# Substitutions in a minibinder directed at a Flexistipes DUF493 protein

The target was a DUF493 domain-containing protein from Flexistipes, and the sequence used may represent a single domain of it. Its binding site lay mainly on a face of β-strands, with adjoining loops and helices. All structures and binding effects described here were predicted from computer models, and none was measured.

Target sequence: MANRFDELMEFPSIYTFKIIGKNSGTFKKDVQNLKTEDREWEQTEALSKGDNYISFRLTTVIENSDELEYFYRHISKIRDLHFYV

Starting binder, 94 residues: GEFDFKSAEEVVEEVASILREYGLKRYEREARRRMEEAVEKYKGDEERQGEEVARELAKVMFRLRNERAFDKLEKVMLALFEAFGVKPVISPFN

Computed backbone of the complex, before any changes:
């Protein structure tokens, strides 16, 4: 998948990670820890109807495919994660 | 809009309806085919049906360029998790 990012998009790019997990302190903390201090981040969030799940959208400028791979790798390790794209 | 799914088949119909609403007929036909196959394959196993429908939905959401359709499909995904309690991590990459 990572090798295909260079074929699918141009860099630098404004990119939005979309992440859903349990509405838990653990998940929320792990999501906040994704936001590196070397760049600007925008964040929005939405709760599921029953409040058991929360969706985050994290937007930043991605400089190259290696950065995109870095973030997806770290997203995949988030505790209480259920879904990402 | 609020969703309260009772079955995986209801999820399939709602995804298809949203894709048609935004003129995304190719996506609708492909998503419906794959999701209906998953529902049929796992008849009698509602939790597994939900998991597999969620995986196919994730693939649609990854490829989709229409932000308004995406927003509605995200609400479907959240409601799917509420209805089925999907345990595995769902990603378009698996």

In the starting model, binder helices 3 and 4 covered target I20, Y53, F83 and V85, with acidic side chains facing target R57 and the S48–N52 loop. The binder's tail ran along target H82–Y84. Each mutant was built on the running best, initially this design, and compared with it. All substitutions were in the binder.

## M61->Q + I90->V

M61 and I90 both packed against target F83, and I90 formed backbone hydrogen bonds with target H82 and Y84. Predicted affinity decreased. V90 preserved its contacts, whereas Q61 only grazed target F83, suggesting that a polar amide covered this ring less well than methionine.

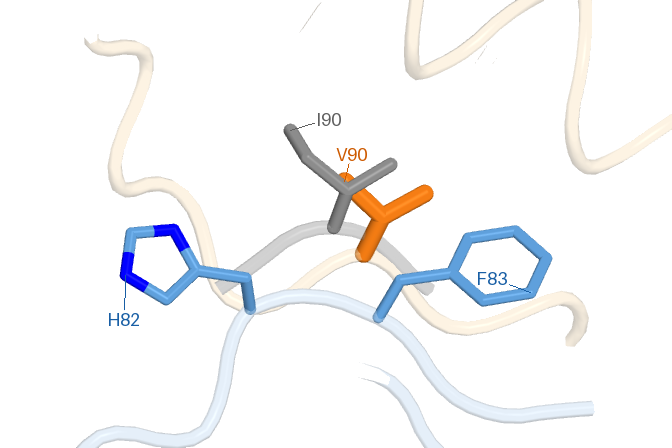
I90->V beside target H82 and F83, with the old side chain in gray, the new one in orange and target residues in blue. Dashes in these pictures mark polar contacts in a single prediction; the text counts only contacts that most of the models share.

## L78->D + E82->P

L78 rested on target I20, S48 and S55, while E82 hydrogen-bonded to the target's S48–N52 loop. The mutant was expected to be a much weaker binder. It adopted a different pose, with D78 forming salt bridges to target K18 and R57 and P82 scarcely reaching target I20. Lost hydrophobic packing, lost hydrogen bonds and proline's strain on helix 4 could all have contributed.

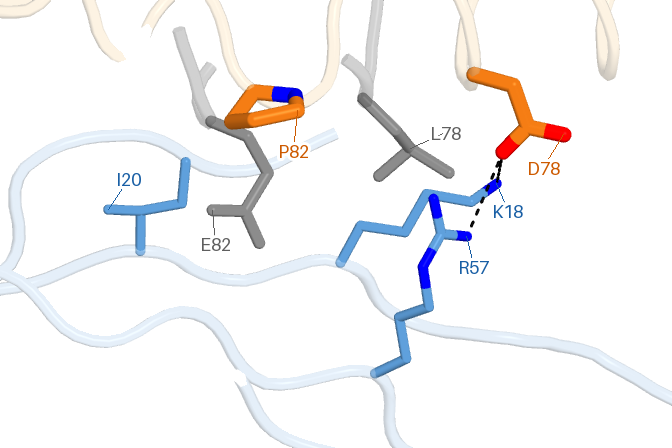
L78->D + E82->P near target K18, I20 and R57, with the old binder superimposed on the new pose.

## A8->L + E37->Y

Neither A8, in helix 1, nor E37, in helix 2, made a persistent target contact. Predicted binding was stronger, and this mutant became the running best. The new residues also stayed clear of the target, although binder R65 gained a backbone hydrogen bond to target K18 and binder E82 lost its bond to target D51. Any benefit was presumably indirect.

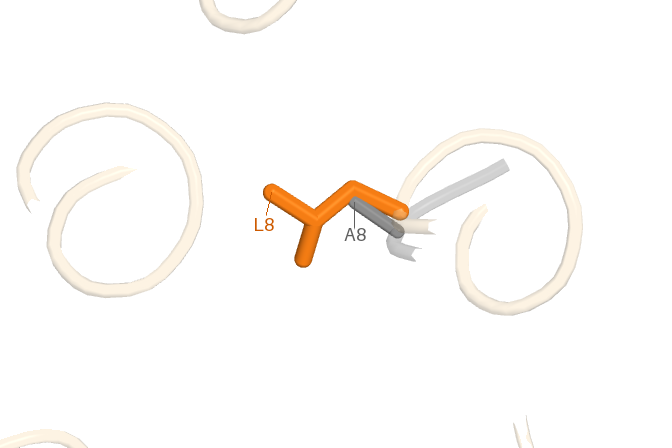
A8->L, with no target residue near enough to be drawn.

## R65->S + F81->Y

Loop residue R65 contacted target Y15, T16, K18 and V85, and F81 sat among target I20, Y53, H82 and F83. The pair was predicted to impair binding severely. S65 made no lasting contact, and Y81 no longer packed on target F83. Serine was probably too short to replace arginine, and the tyrosine hydroxyl may have suited the largely nonpolar patch poorly.

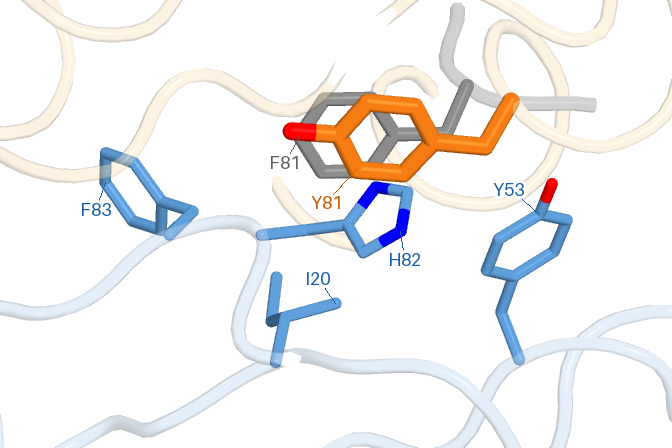
F81->Y among target I20, Y53, H82 and F83.

## Y27->D + P88->V

Y27, in helix 2, had no regular target contact, and P88, in the tail, only brushed target H82. Predicted affinity increased, and both substitutions were carried forward. D27 remained off the interface, but V88 formed a backbone hydrogen bond with target H82. Unlike proline, valine has a backbone NH and can readily extend, which may have helped the tail pair with the target strand.

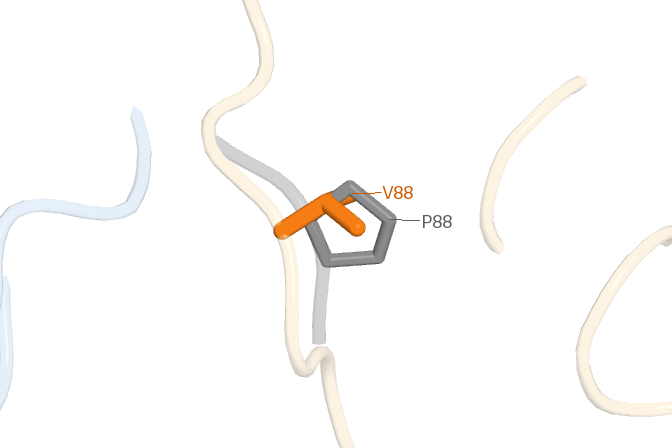
P88->V, with no target residue within drawing range.

## L78->V + V89->H

L78 packed against the target's strand face, and V89 against target L81 and Y84. Predicted binding was far weaker. V78 touched target I20 and Y53 but not S48 or S55, H89 exchanged target Y84 for H82, and binder R65 lost several contacts. Valine's shorter reach and low helix propensity offered one possible explanation.

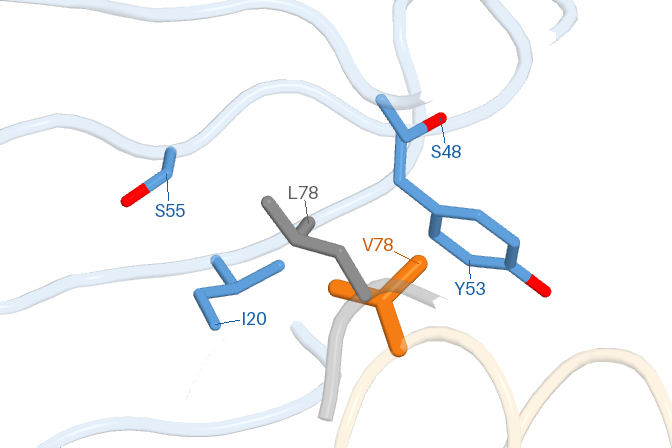
L78->V with target I20, S48, Y53 and S55.

## F70->L + D71->G

In helix 4, F70 lay against target K18, R57 and V85, and D71 formed a salt bridge with target R57. Predicted affinity was essentially unchanged, so the running best stood. L70 retained only target K18, and G71 hardly met target R57. New salt bridges from binder E67 to target R57 and from binder D4 to target K49 may have compensated.

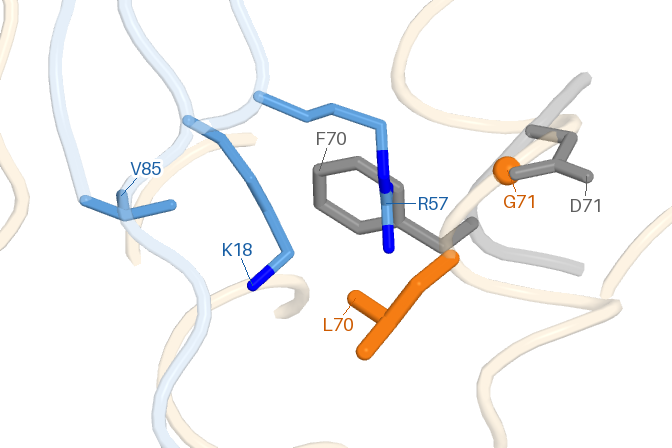
F70->L + D71->G facing target K18, R57 and V85.

## F62->R + I90->M

F62, in helix 3, packed on target V85, while I90 paired with the target strand and touched its F83. The mutant was expected to bind far more weakly. No reliable pose emerged, so new contacts could not be assigned. Placing a charge at a hydrophobic contact or losing the strand-favoring isoleucine might have been responsible.

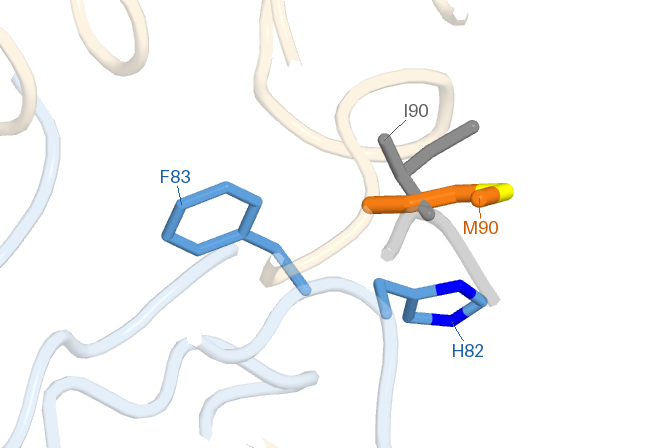
I90->M near target H82 and F83, with the mutant superimposed on the earlier design's pose.

## L64->V + V89->E

Loop residue L64 had no consistent target contact, whereas V89 touched target L81 and Y84. These substitutions were predicted to improve binding and entered the running best. V64 stayed off the target and E89 retained only target L81, so the local contacts did not explain the gain. Elsewhere, binder D4, F62 and L78 gained contacts with target K49, F83 and Y53, respectively, while binder R65 lost several.

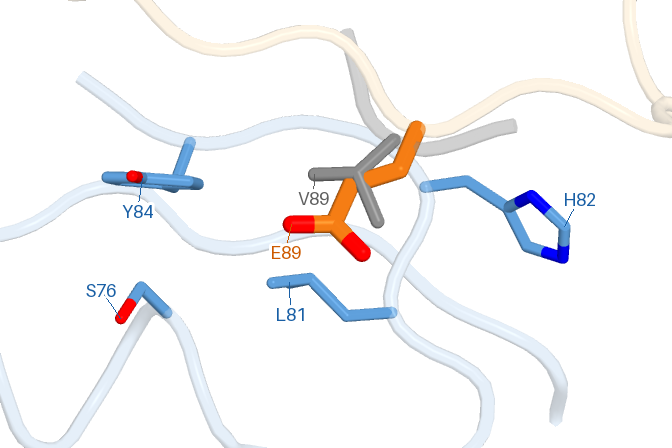
V89->E near target S76, L81, H82 and Y84.

## D4->M + D71->Y

D4 and D71 formed salt bridges with target K49 and R57, respectively. Predicted affinity fell sharply. M4 still packed on target K49 but could not pair with its charge, and Y71 barely reached target R57. Because glycine had been tolerated at position 71, the lost D4 bridge or the bulk of tyrosine seemed the likelier cause.

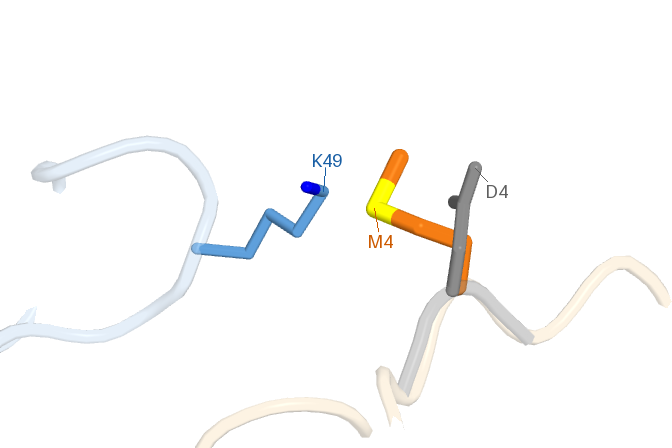
D4->M beside target K49.

## M77->S + F93->L

M77 packed on target F83, and F93, near the end of the tail, nestled among target M1, F5, Y72 and Y84. A much weaker binder was predicted. S77 still touched target F83, but L93 kept only target F5. Both replacements were smaller and probably buried less nonpolar surface.

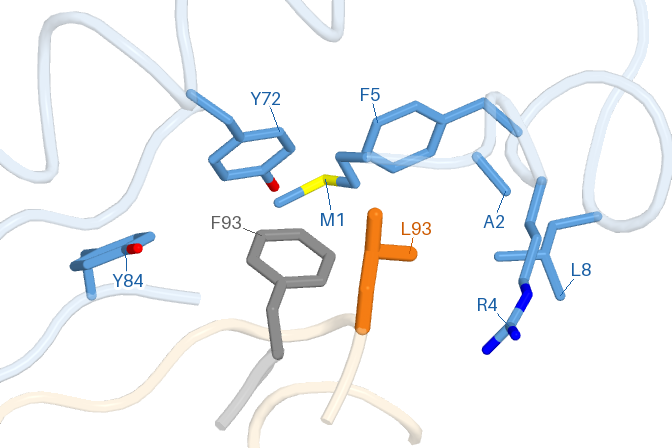
F93->L with target M1, F5, Y72, Y84 and their neighbors.

## F70->Y + E89->Q

F70 contacted target K18 and V85, and E89 contacted target L81. Predicted binding remained about the same, and neither substitution was kept. Y70 added packing on target R57, and Q89 added a hydrogen bond to the backbone of target S76. Both positions appeared to accept conservative changes, with no evident need for a charge at 89.

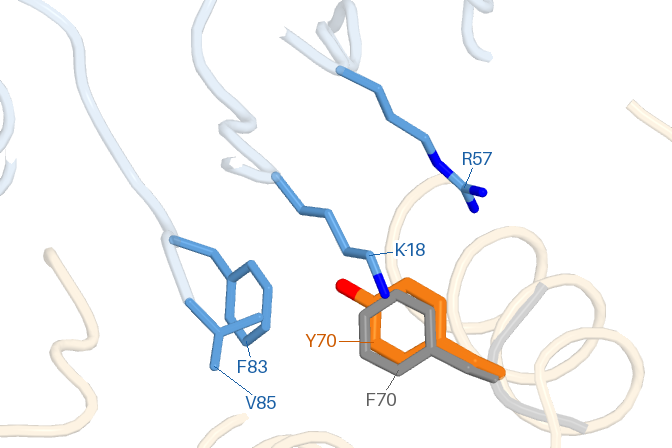
F70->Y beside target K18, R57, F83 and V85.

## S91->I + F93->M

S91 packed on and hydrogen-bonded to target Y84, which F93 also touched, along with target M1, F5 and Y72. Predicted affinity decreased greatly. I91 lost steady contact, and M93 reached only target F5. Isoleucine has no hydroxyl to offer, and flexible methionine was probably a poor replacement for a flat ring among aromatic neighbors.

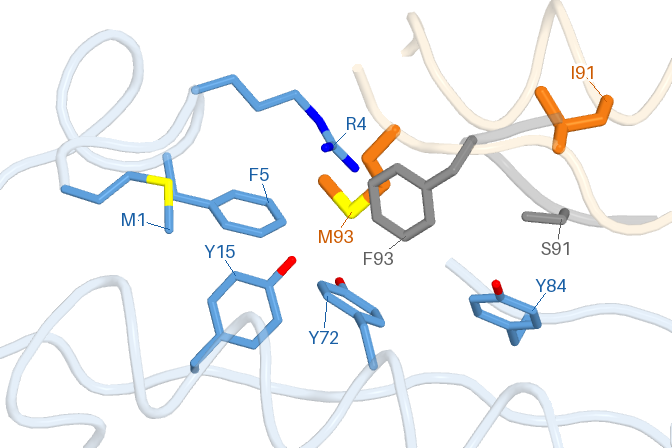
S91->I + F93->M near target F5, Y72 and Y84.

## S91->A + F93->L

The same two residues, S91 on target Y84 and F93 in the adjacent aromatic cluster, were replaced with smaller ones. Binding was predicted to be much weaker. A91 packed on target Y84 without a hydrogen bond, and L93 again kept only target F5. Binder V88 and I90 also lost backbone bonds to target H82, suggesting that the tail's end helped hold the strand pairing in place.

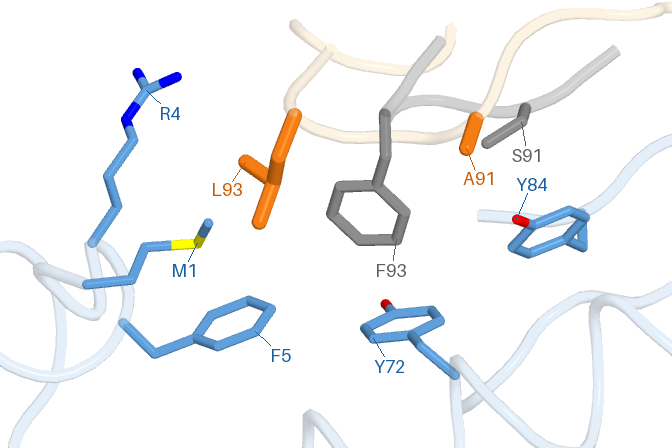
S91->A + F93->L near target F5, Y72 and Y84.

## D4->R + F81->Y

D4 paired with target K49, and F81 packed on target I20, Y53, H82 and F83. The combination was predicted to impair binding greatly. R4 made only glancing contact with target K49, consistent with repulsion between like charges. Y81 gained a hydrogen bond to the backbone of target H82 but, as before, lost target F83.

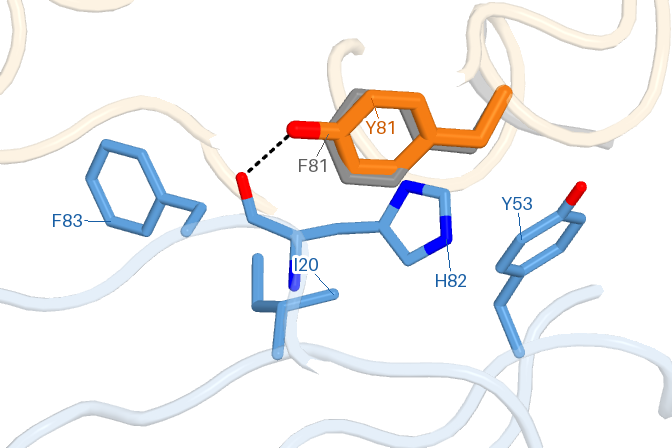
F81->Y against target I20, Y53, H82 and F83.

## F3->Y + E82->P

F3 lay at the fringe of target K49, while E82 hydrogen-bonded to target S48 and N52. Predicted affinity dropped steeply. Y3 remained peripheral, P82 packed only on target Y53, and binder D4 and F62 lost contacts. Proline was the more plausible cause, since it lacks the carboxylate that engaged the loop and tends to distort helices.

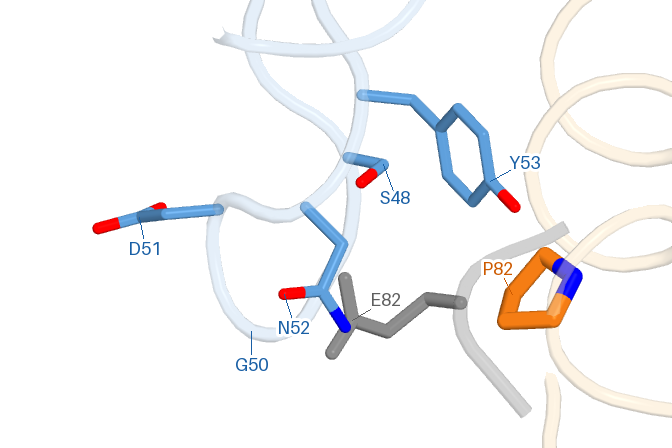
E82->P beside target S48, G50, D51, N52 and Y53.

## F70->E + F81->L

F70 touched target K18 and V85, and F81 occupied the patch around target I20 and F83. This mutant was expected to be a far weaker binder. E70 gained a salt bridge with target K18 but lost target V85, while L81 lost target H82 and F83. Position 70 had tolerated other changes, so incomplete filling by leucine at 81 was the stronger suspect.

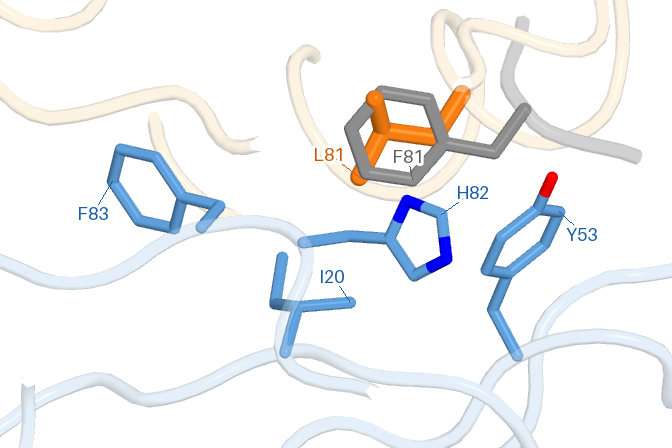
F81->L among target I20, Y53, H82 and F83.

## L78->F + E82->K

L78 packed on target Y53 and S55, one helical turn from where E82 held target S48 and N52. Predicted binding weakened greatly. F78 contacted target I20, S48 and Y53, K82 made no stable contact, and binder A58 and F62 left target F83. Lysine could not accept the loop's hydrogen bonds, and the larger ring may have displaced the helices.

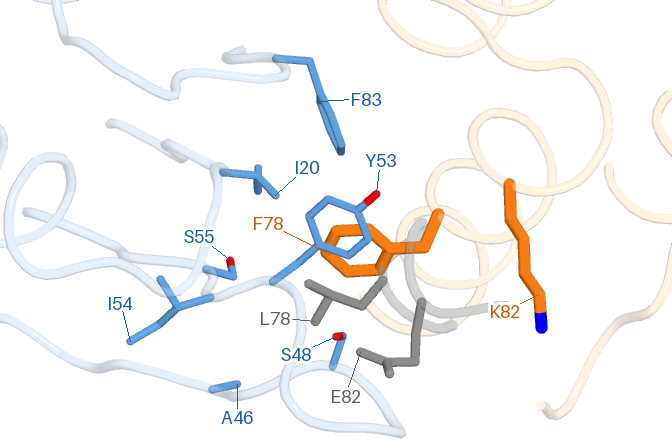
L78->F + E82->K near target I20, S48, Y53, S55 and F83.

## P92->V + F93->Q

P92 packed on target Y84 and V85, and F93 on target M1, F5, Y72 and Y84. A large decrease in affinity was predicted. V92 retained only target Y84, Q93 disengaged, and the tail lost backbone bonds to target H82 at positions 88 and 90. Polar glutamine was probably ill suited to the aromatic cluster.

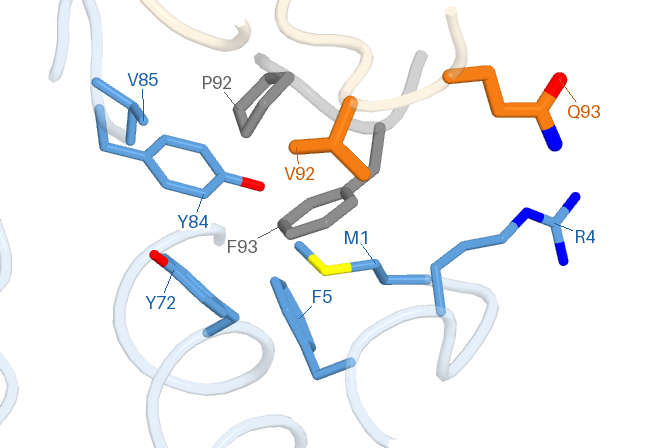
P92->V + F93->Q near target F5, Y72, Y84 and V85.

## The final design

The best design overall carried A8->L + E37->Y, Y27->D + P88->V and L64->V + V89->E. Its interface was modelled with confidence, and its predicted binding was far stronger than that of the starting design.

Final binder: GEFDFKSLEEVVEEVASILREYGLKRDEREARRRMEYAVEKYKGDEERQGEEVARELAKVMFRVRNERAFDKLEKVMLALFEAFGVKVEISPFN

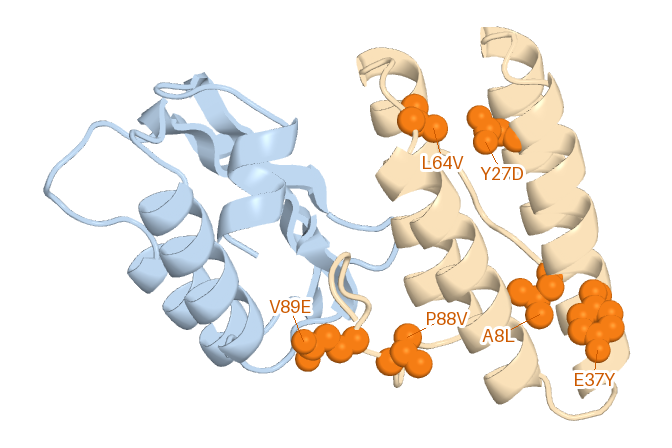
The final complex, with the target in pale blue, the binder in pale orange and side chains differing from the start as orange spheres.

## What the predictions favored

Because substitutions came in pairs, individual preferences remained inferences. The predictions favored a hydrophobic center, with binder M61, F62, M77, F81 and I90 around target F83, and L78 against target Y53 and S55. Phenylalanine was favored at both 81 and 93, the latter meeting target F5, Y72 and Y84. The tail appeared to need backbone pairing with target H82 and Y84, supported by valine rather than proline at 88, a small hydroxyl side chain at 91 and proline at 92. Acidic residues suited binder position 82, facing target S48 and N52, and position 4, facing target K49.

Positions 70 and 89 allowed some variation, and the predicted gains all came from changes outside the center or away from the interface. The predictions argued against shrinking the central hydrophobic residues or making them polar, resizing L78, replacing either key phenylalanine, putting proline at 82, or introducing a positive charge at 4 or 82.